Side-chain chemistry at an antibody interface with a putative Se/S carrier protein

An exposed protein strand poses two chemical problems for a binder. Its backbone needs precisely placed hydrogen-bond partners, while its side chains need nonpolar cover in some places and complementary charge in others. The putative Se/S carrier protein-like domain-containing protein from Acidaminobacter presents such a site, with leucine and aromatic residues set among acidic and basic ones.

The target sequence is MADTYLIATFHTHAGALKFERKLKAVDESCKLMPVPRKISSSCGVCARFSFEDYQDLVFEDLDAVYRVNGQEFLRLWTNEVD

The starting antibody Fv is VH: QVQLQESGPGLVKPSETLSLTCTVSGGSVSSSYYYWGWIRQPPGKGLEWIGSIDYRGYASYNPSLKSRVTISVDTSKNQFSLKMNSMTAADTAVYYCARIEIDVISLGGPSTPGMKLYWGQGTLVTVSS VL: QSALTQPPSVSGAPGQRVAISCTGSSANFARGNYVHWYQQLPRTAPKLLIYGNDKRASGVPDRFSGSQSGTSASLVITGLQPEDEADYFCQSSTNNARDLVFGTGTKVTVL

Structure prediction before any mutation:
Amino acid sequence: MADTYLIATFHTHAGALKFERKLKAVDESCKLMPVPRKISSSCGVCARFSFEDYQDLVFEDLDAVYRVNGQEFLRLWTNEVD
Amino acid sequence: QVQLQESGPGLVKPSETLSLTCTVSGGSVSSSYYYWGWIRQPPGKGLEWIGSIDYRGYASYNPSLKSRVTISVDTSKNQFSLKMNSMTAADTAVYYCARIEIDVISLGGPSTPGMKLYWGQGTLVTVSS
Amino acid sequence: QSALTQPPSVSGAPGQRVAISCTGSSANFARGNYVHWYQQLPRTAPKLLIYGNDKRASGVPDRFSGSQSGTSASLVITGLQPEDEADYFCQSSTNNARDLVFGTGTKVTVL
Repeated sequence: MADTYLIATFHTHAGALKFERKLKAVDESCKLMPVPRKISSSCGVCARFSFEDYQDLVFEDLDAVYRVNGQEFLRLWTNEVD
Repeated sequence: QVQLQESGPGLVKPSETLSLTCTVSGGSVSSSYYYWGWIRQPPGKGLEWIGSIDYRGYASYNPSLKSRVTISVDTSKNQFSLKMNSMTAADTAVYYCARIEIDVISLGGPSTPGMKLYWGQGTLVTVSS
Repeated sequence: QSALTQPPSVSGAPGQRVAISCTGSSANFARGNYVHWYQQLPRTAPKLLIYGNDKRASGVPDRFSGSQSGTSASLVITGLQPEDEADYFCQSSTNNARDLVFGTGTKVTVL
């Protein structure tokens, strides 16, 4: 089975911390890590996570969500305003 | 080489439920690279997105139709389906199934702009007594 | 939510240039929300014509071109030919990048 996961990007570092708290509220977790090189983001930190129902957790500082499959990033969601 | 074929009744009585199935060949409904969608077009009019479903069975719907629409996927038959309740004459349309590409950013090659559609042939559904 | 706005019709003589506008909200044109164009010949399914704002699909002649700027996109047909008579639809996404929105459609008539 291919190793796949989700990453979330944010407009600010505070957004990453808020996302982490939102995941904890639904008994999920994430690993904060540097944004991968080809991914455009104003914040250099992203959250690696597995929670597929992330659209229930969206908020103003959430920039985008990707599924990572090997060396490919599938953009699943993006904020309506950049 | 992917092919999508709609099937189902061409005539539905008012207030009844439309049920359509899209059979996929040359590809898999289980692919994480696609959404599987339904679009309709009333005769002589424009296109309306109904909704889509992903490989895990998570669906998204047009808010104006959401209360009466259900999309589902059957991986064993390589099919996805549309049910639309409470049909009226205003729902008379050609119904298309479609494969929707997810946007891909590739580290090792060119990135692919996503959310473009590959369409089935369409099937006319008439709502009449 | 709202359809992308296109002119209902445009016309031109063979060999002329026609342009079709496609206008929406800032969300429809946000980062990563590409505009695609479909050609629909009478009684047929739409077929991908332009994708990713400005890229031609396989087999599409170079007389078709697309562009996007601000909250507007444009499809241009140069050297208009009789077989170009069709309906043309733009398509992008809503504020949920997964949720699709189509343009109102433009009938191109070749005089």

All structures here are predicted, and each effect reflects a model's assessment of the interface rather than a measurement. Residues are numbered sequentially along each chain. At the outset, the third heavy-chain binding loop, CDR-H3, pairs its backbone with target Gln71, Phe73 and Arg75, while the light chain reaches target Asp63 and Glu80.

The first mutant carries heavy-chain I102M in CDR-H3, where isoleucine rests against target Leu74 and Leu76. The modelled interface improves, and the mutation is carried forward. Methionine retains only the Leu74 contact, but light-chain Asn95 gains contacts with target Trp77 and Thr78, while heavy-chain Arg56 loses its salt bridge to target Glu52. The flexible, unbranched side chain may let the antibody settle differently.

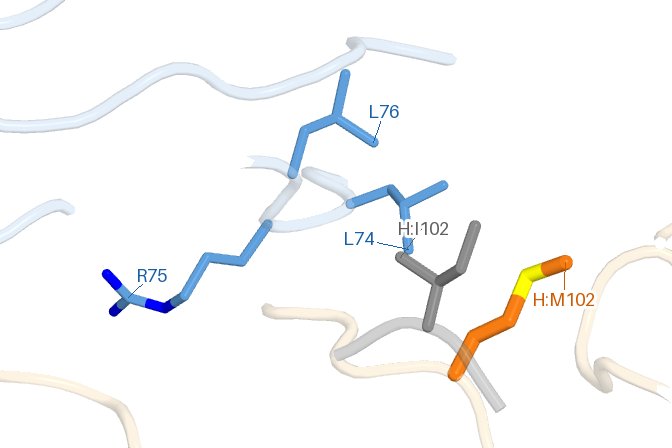
Heavy-chain I102M is shown with the old side chain in gray, the new one in orange, and target Leu74, Arg75 and Leu76 in blue. Only one of the repeated predictions is pictured each time, with dashes for its possible hydrogen bonds; the text counts only contacts that most of the models share.

Heavy-chain I105S/G109E is combined with light-chain S26Q. Ile105 lies against target Lys38 and Ile39 and pairs with the Phe73 backbone, Gly109 hydrogen-bonds to target Lys38, and Ser26 meets target Glu80 and Val81. By the model, this mutant is far less likely to bind than the best design so far. No reliable binding arrangement emerges, possibly because serine removes nonpolar bulk beside the paired strands.

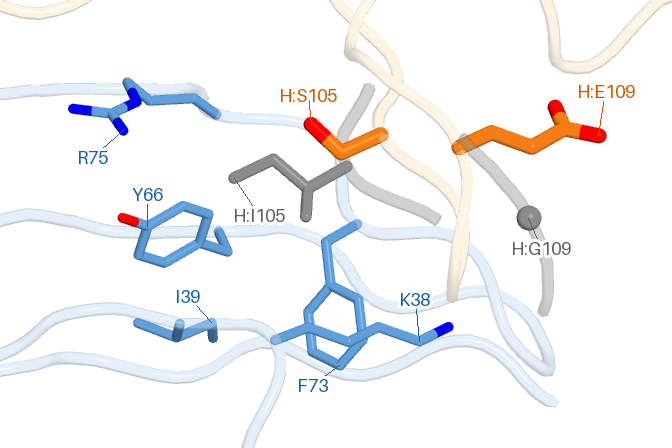
Heavy-chain I105S/G109E appears with target Lys38, Ile39 and Phe73.

Heavy-chain S106T/G109L alters two residues whose backbones bond to target Lys38, and the accompanying light-chain N95Y alters a partner of target Trp77 and Thr78. The calculation strongly disfavors the combination. The Lys38 bonds persist, but tyrosine lacks asparagine's side-chain bond to the Thr78 backbone. That loss may contribute, as may replacing a flexible glycine.

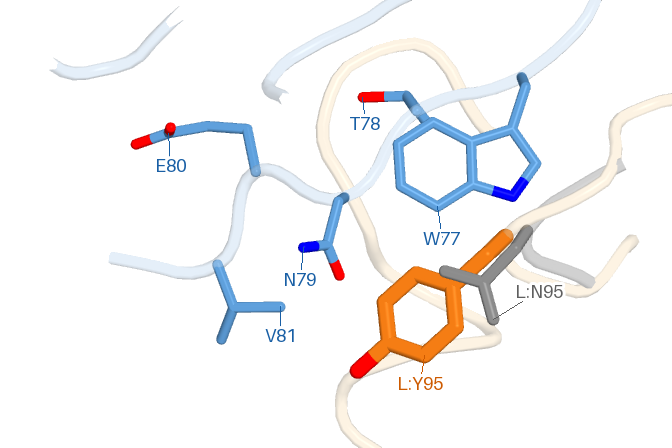
Light-chain N95Y appears with target Trp77, Thr78 and Asn79.

Heavy-chain I105P comes with light-chain F29E/N95L. Ile105 and Asn95 pair with the target backbone at Phe73 and Thr78, respectively, while Phe29 grazes target Val81. The mutant underperforms severely in silico and cannot be placed with confidence. Proline lacks an amide hydrogen and could interrupt strand pairing, although its effect is not isolated.

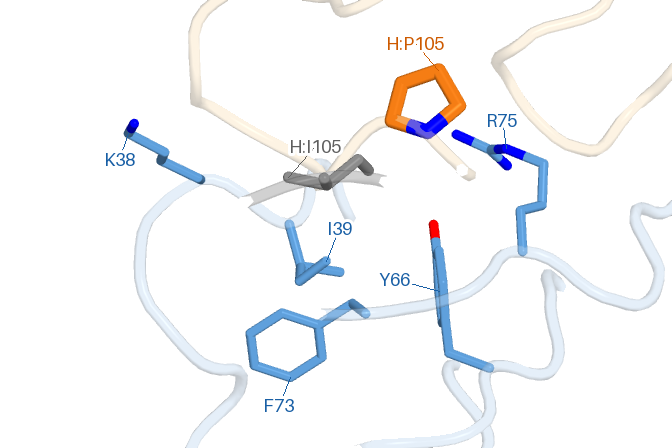
Heavy-chain I105P is laid onto the earlier design's pose beside target Lys38, Ile39 and Phe73.

Heavy-chain Y35V shortens a CDR-H1 residue that only brushes target Leu74. The mutation is expected to reduce affinity. Valine makes no persistent target contact, and since so little direct contact is lost, the ring may serve mainly to support neighboring antibody loops.

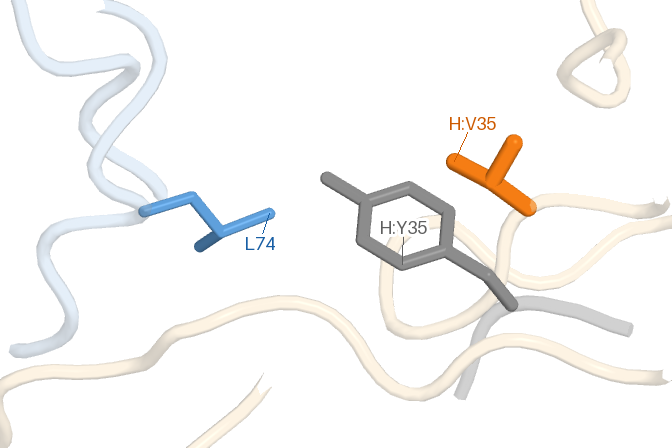
Heavy-chain Y35V is shown near target Leu74.

Heavy-chain R56K is paired with light-chain R31Y/N33T. Arg56 sits near the like-charged target Arg67, Arg31 bonds to target Ser40, Asp63 and Arg75, and Asn33 has no regular partner. The modelled interface deteriorates sharply. Lys56 gains a salt bridge to target Glu52, but Tyr31 merely skims target Arg75, suggesting that the lost polar network outweighs the gain.

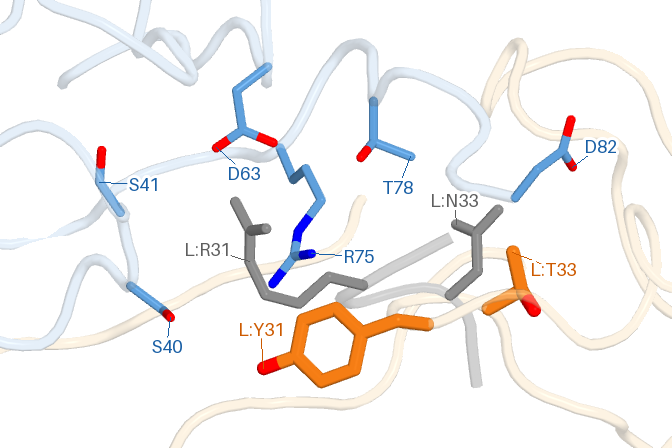
Light-chain R31Y/N33T appears with target Ser40, Asp63 and Arg75.

Heavy-chain D103T/S106R is joined by light-chain A30K. Asp103 forms a salt bridge and a backbone bond with target Arg75, Ser106 bonds to target Lys38, and Ala30 touches target Glu80. This mutant is expected to enhance affinity and becomes the best design so far. Thr103 gives up the salt bridge but keeps the backbone pairing. Arg106 forms a salt bridge with target Glu72, while Lys30 forms one with target Asp82 and hydrogen-bonds to target Thr78 and Asn79. Matching these acidic patches plausibly explains the joint gain.

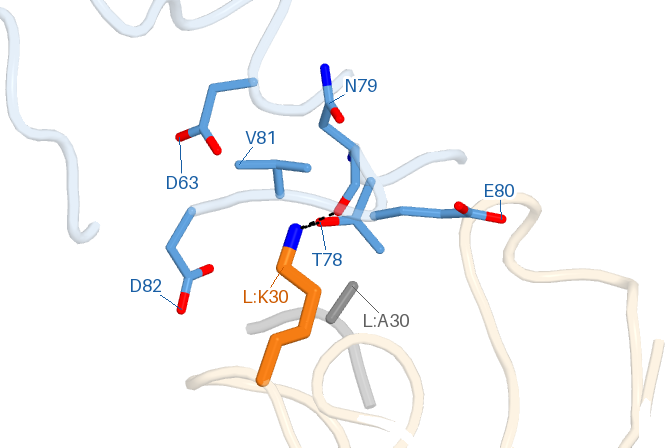
Light-chain A30K is shown with target Thr78, Asn79, Glu80 and Asp82.

In heavy-chain Y58D/L107F/G109S, the original tyrosine grazes target Glu52 and Asp53, the leucine nestles against target Arg37, Gln71 and Phe73, and the glycine bonds to target Lys38. The mutant is strongly disfavored by the calculation. Phe107 keeps a backbone bond to target Gln71 but loses leucine's packing, so poor fit of the ring is one possible cause.

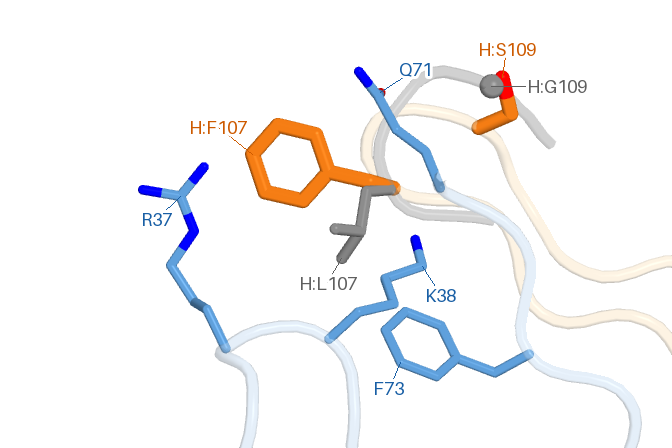
Heavy-chain L107F/G109S appears with target Arg37, Lys38, Gln71 and Phe73.

Heavy-chain L107D changes the same leucine, alongside light-chain K30D/G32I. Lys30 engages the target's acidic tail, and the Gly32 backbone bonds to target Arg75. A large reduction in affinity is expected. Asp107 trades leucine's packing for contact with target Lys38, and Asp30 disengages. Repulsion from target Glu80 and Asp82 probably compounds the loss of nonpolar contact.

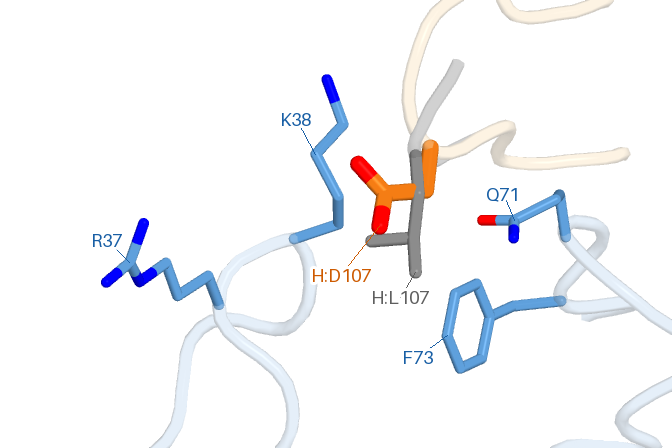
Heavy-chain L107D is shown with target Arg37, Lys38, Gln71 and Phe73.

Heavy-chain M102I/V104I/G109K alters the methionine on target Leu74, the valine on target Glu72 and Leu74, and the glycine bonded to target Lys38. The modelled interface deteriorates greatly. Ile102 regains target Leu76, but Ile104 loses target Leu74, and both Lys109 and heavy-chain Arg106 lack their positions' earlier bonds to target Lys38. The loop tip may have shifted.

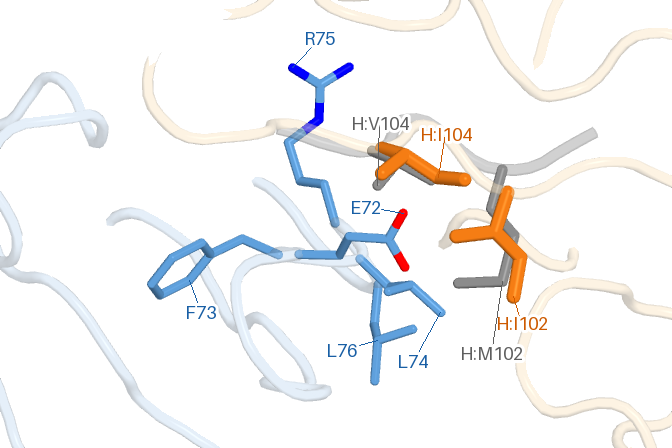
Heavy-chain M102I/V104I appears with target Glu72, Leu74 and Leu76.

Light-chain K30A removes the lysine that contacts target Thr78, Asn79, Glu80 and Asp82. This reversion underperforms the best design so far in silico. Alanine reaches only Glu80. Because the mutation stands alone, it supports a contribution from the lysine itself, probably through its charge and hydrogen bonds.

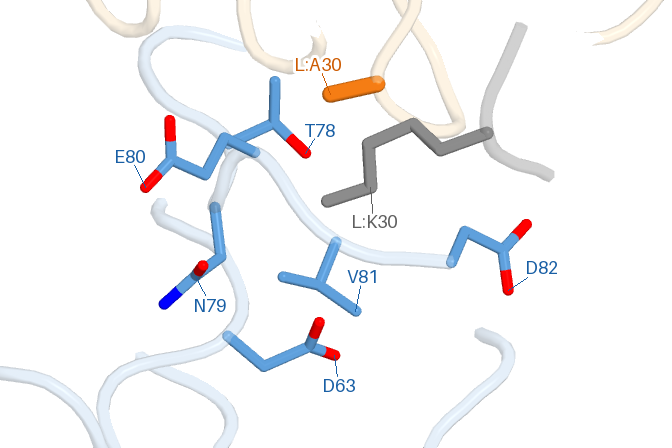
Light-chain K30A is shown with target Thr78, Asn79, Glu80 and Asp82.

Heavy-chain R106K exchanges the arginine paired with target Glu72 for another cation. By the model, the mutant is less likely to bind. Lysine still lies against Glu72 but forms no salt bridge, suggesting that the reach and geometry of arginine's guanidinium group matter beyond charge alone.

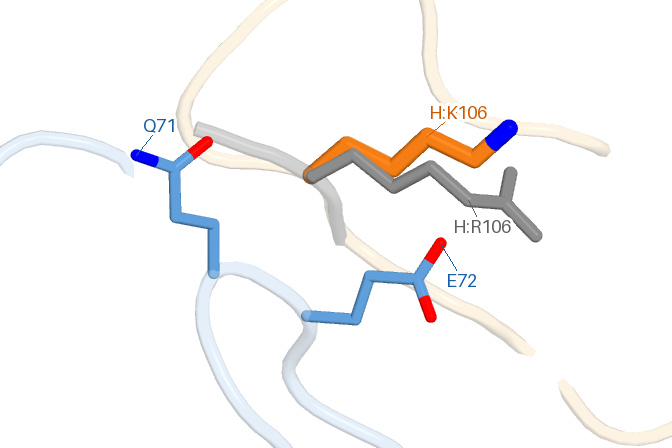
Heavy-chain R106K appears beside target Gln71 and Glu72.

Heavy-chain Y33L replaces a CDR-H1 tyrosine that hydrogen-bonds to target Asn69 and Glu72 and covers Glu72 and Leu74. The calculation disfavors it. Leucine keeps only a glancing contact with Leu74, so the cost could arise from losing the ring, the hydroxyl or both.

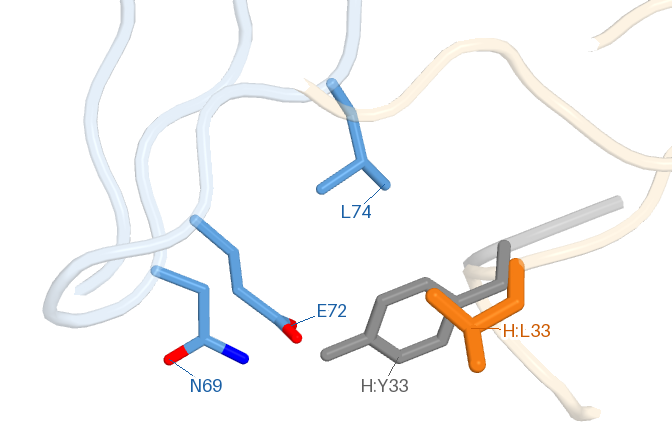
Heavy-chain Y33L is shown with target Asn69, Glu72 and Leu74.

Heavy-chain Y33F/Y58P and light-chain G32R change that same tyrosine, the tyrosine skirting target Glu52 and Asp53, and the glycine bonded to target Arg75. Predicted affinity is essentially unchanged, and the mutations are not retained. Phe33 preserves the packing without the hydrogen bonds. Arg32 adds a salt bridge to target Asp63, while light-chain Lys30 loses its bridge to target Asp82. The ring may suffice at position 33, or gains and losses may cancel.

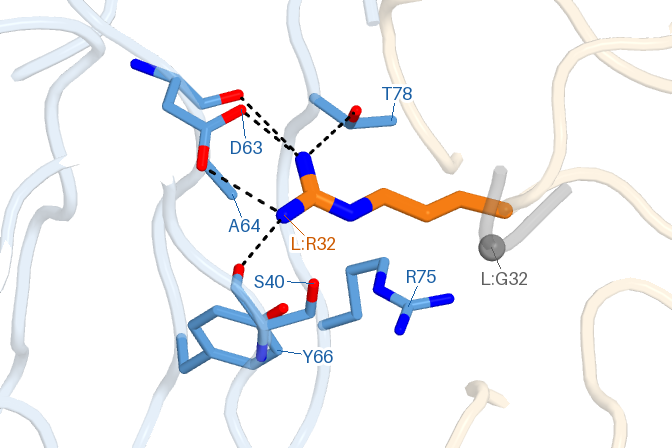
Light-chain G32R appears with target Ser40, Asp63, Arg75 and Thr78.

Heavy-chain Y33W/T103H/L107I affects the tyrosine over target Glu72, the threonine paired with target Arg75, and the leucine against target Arg37, Gln71 and Phe73. The mutant underperforms by a wide margin in silico. His103 keeps threonine's contacts, but Trp33 lacks tyrosine's hydrogen bonds and Ile107 misses target Arg37. Even a change in branching may matter at position 107, though the causes cannot be separated.

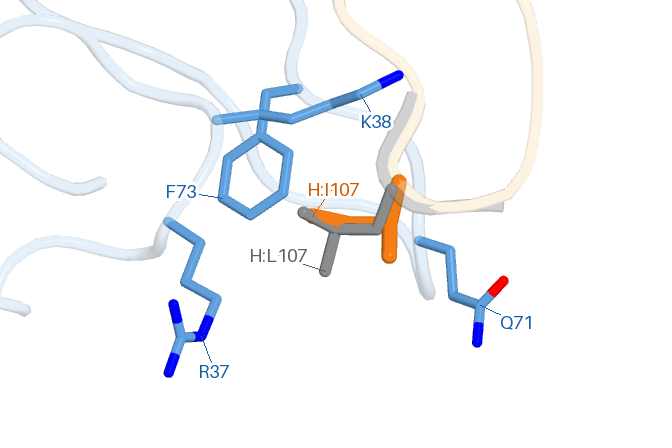
Heavy-chain L107I is shown with target Arg37, Gln71 and Phe73.

Heavy-chain Y58F removes the hydroxyl from a CDR-H2 residue in marginal contact with target Glu52 and Asp53. The calculation is indifferent, and the best design so far keeps tyrosine. Phenylalanine makes no lasting target contact, consistent with a peripheral position.

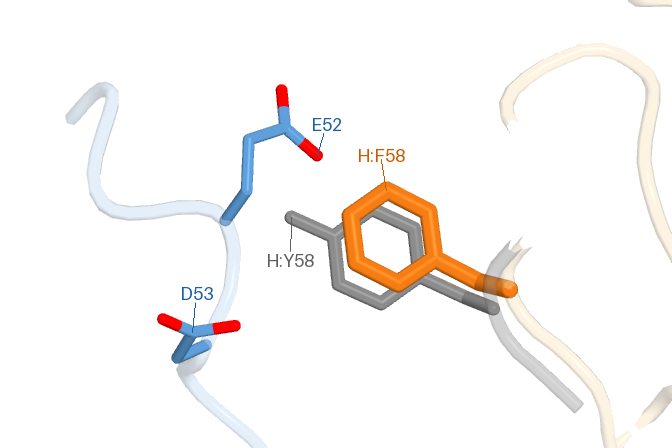
Heavy-chain Y58F appears near target Glu52 and Asp53.

Heavy-chain Y35H/L107Y accompanies light-chain N33T. Tyr35 and Asn33 lightly touch the target around Arg75, while Leu107 rests on target Arg37, Gln71 and Phe73. Binding becomes far less likely, by the model. Tyr107 adds hydrogen bonds to the target backbone at Arg37 and Lys38, yet heavy-chain Tyr33 loses its bond to target Asn69 and its packing on Glu72. The new bonds may come at the expense of fit elsewhere.

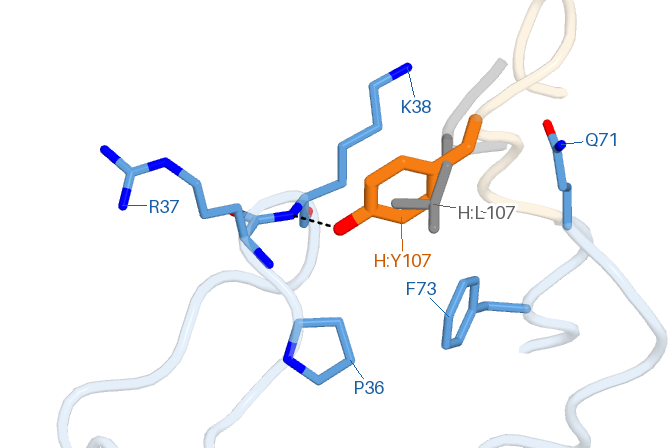
Heavy-chain L107Y is shown with target Pro36, Arg37, Lys38, Gln71 and Phe73.

Heavy-chain Y33H/V104Y/L107Y replaces two residues covering target Glu72 and Leu74, together with the leucine beside target Phe73. The combination is expected to reduce affinity greatly. Tyr104 retains valine's partners, but His33 scarcely reaches target Glu72, Tyr107 leaves target Phe73, and heavy-chain Ile105 loses target Lys38 and Ile39. The larger rings may displace CDR-H3.

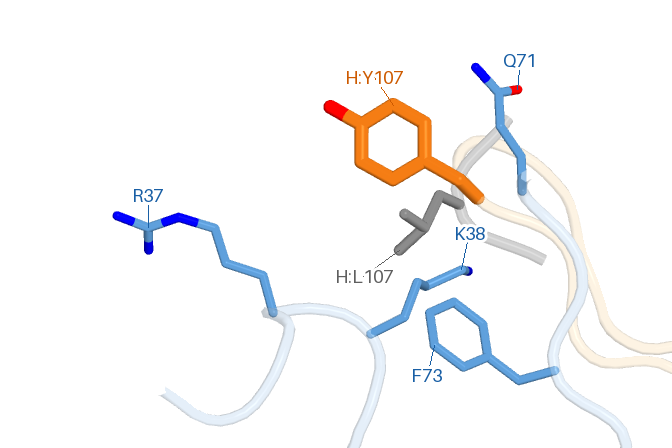
Heavy-chain L107Y appears with target Arg37, Lys38, Gln71 and Phe73.

The best design overall carries heavy-chain I102M/D103T/S106R and light-chain A30K, and the calculation strongly favors it over the start, with a confidently predicted interface. Its sequence is VH: QVQLQESGPGLVKPSETLSLTCTVSGGSVSSSYYYWGWIRQPPGKGLEWIGSIDYRGYASYNPSLKSRVTISVDTSKNQFSLKMNSMTAADTAVYYCARIEMTVIRLGGPSTPGMKLYWGQGTLVTVSS VL: QSALTQPPSVSGAPGQRVAISCTGSSANFKRGNYVHWYQQLPRTAPKLLIYGNDKRASGVPDRFSGSQSGTSASLVITGLQPEDEADYFCQSSTNNARDLVFGTGTKVTVL

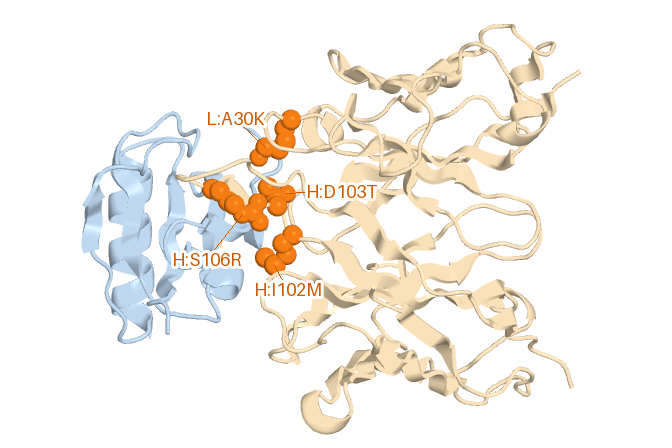
The final complex shows the target in pale blue and the binder in pale orange, with side chains that differ from the start as orange spheres.

The predictions favor a binder that follows the target backbone, with heavy-chain positions 103, 105 and 107 pairing with target Arg75, Phe73 and Gln71, and light-chain positions 95 and 97 pairing with target Thr78 and Leu76. Nonpolar cover comes from heavy-chain Met102, Val104, Ile105 and Leu107, supported by tyrosine at heavy-chain 35 and tyrosine, or possibly phenylalanine, at heavy-chain 33. Around this core, the model prefers specifically placed cations: heavy-chain Arg106 for target Glu72, and light-chain Lys30 for the acidic tail ending at target Asp82. Heavy-chain position 58 appears tolerant.

Single mutations argue against leucine at heavy-chain 33, valine at 35, lysine at 106 and alanine at light-chain 30. Every mutant that replaces heavy-chain Ile105, Leu107 or Gly109, or light-chain Arg31, is strongly disfavored, although each also carries other mutations. The predictions therefore favor preserving the shape of the CDR-H3 tip, avoiding added bulk there, and keeping negative charge away from the target's acidic tail.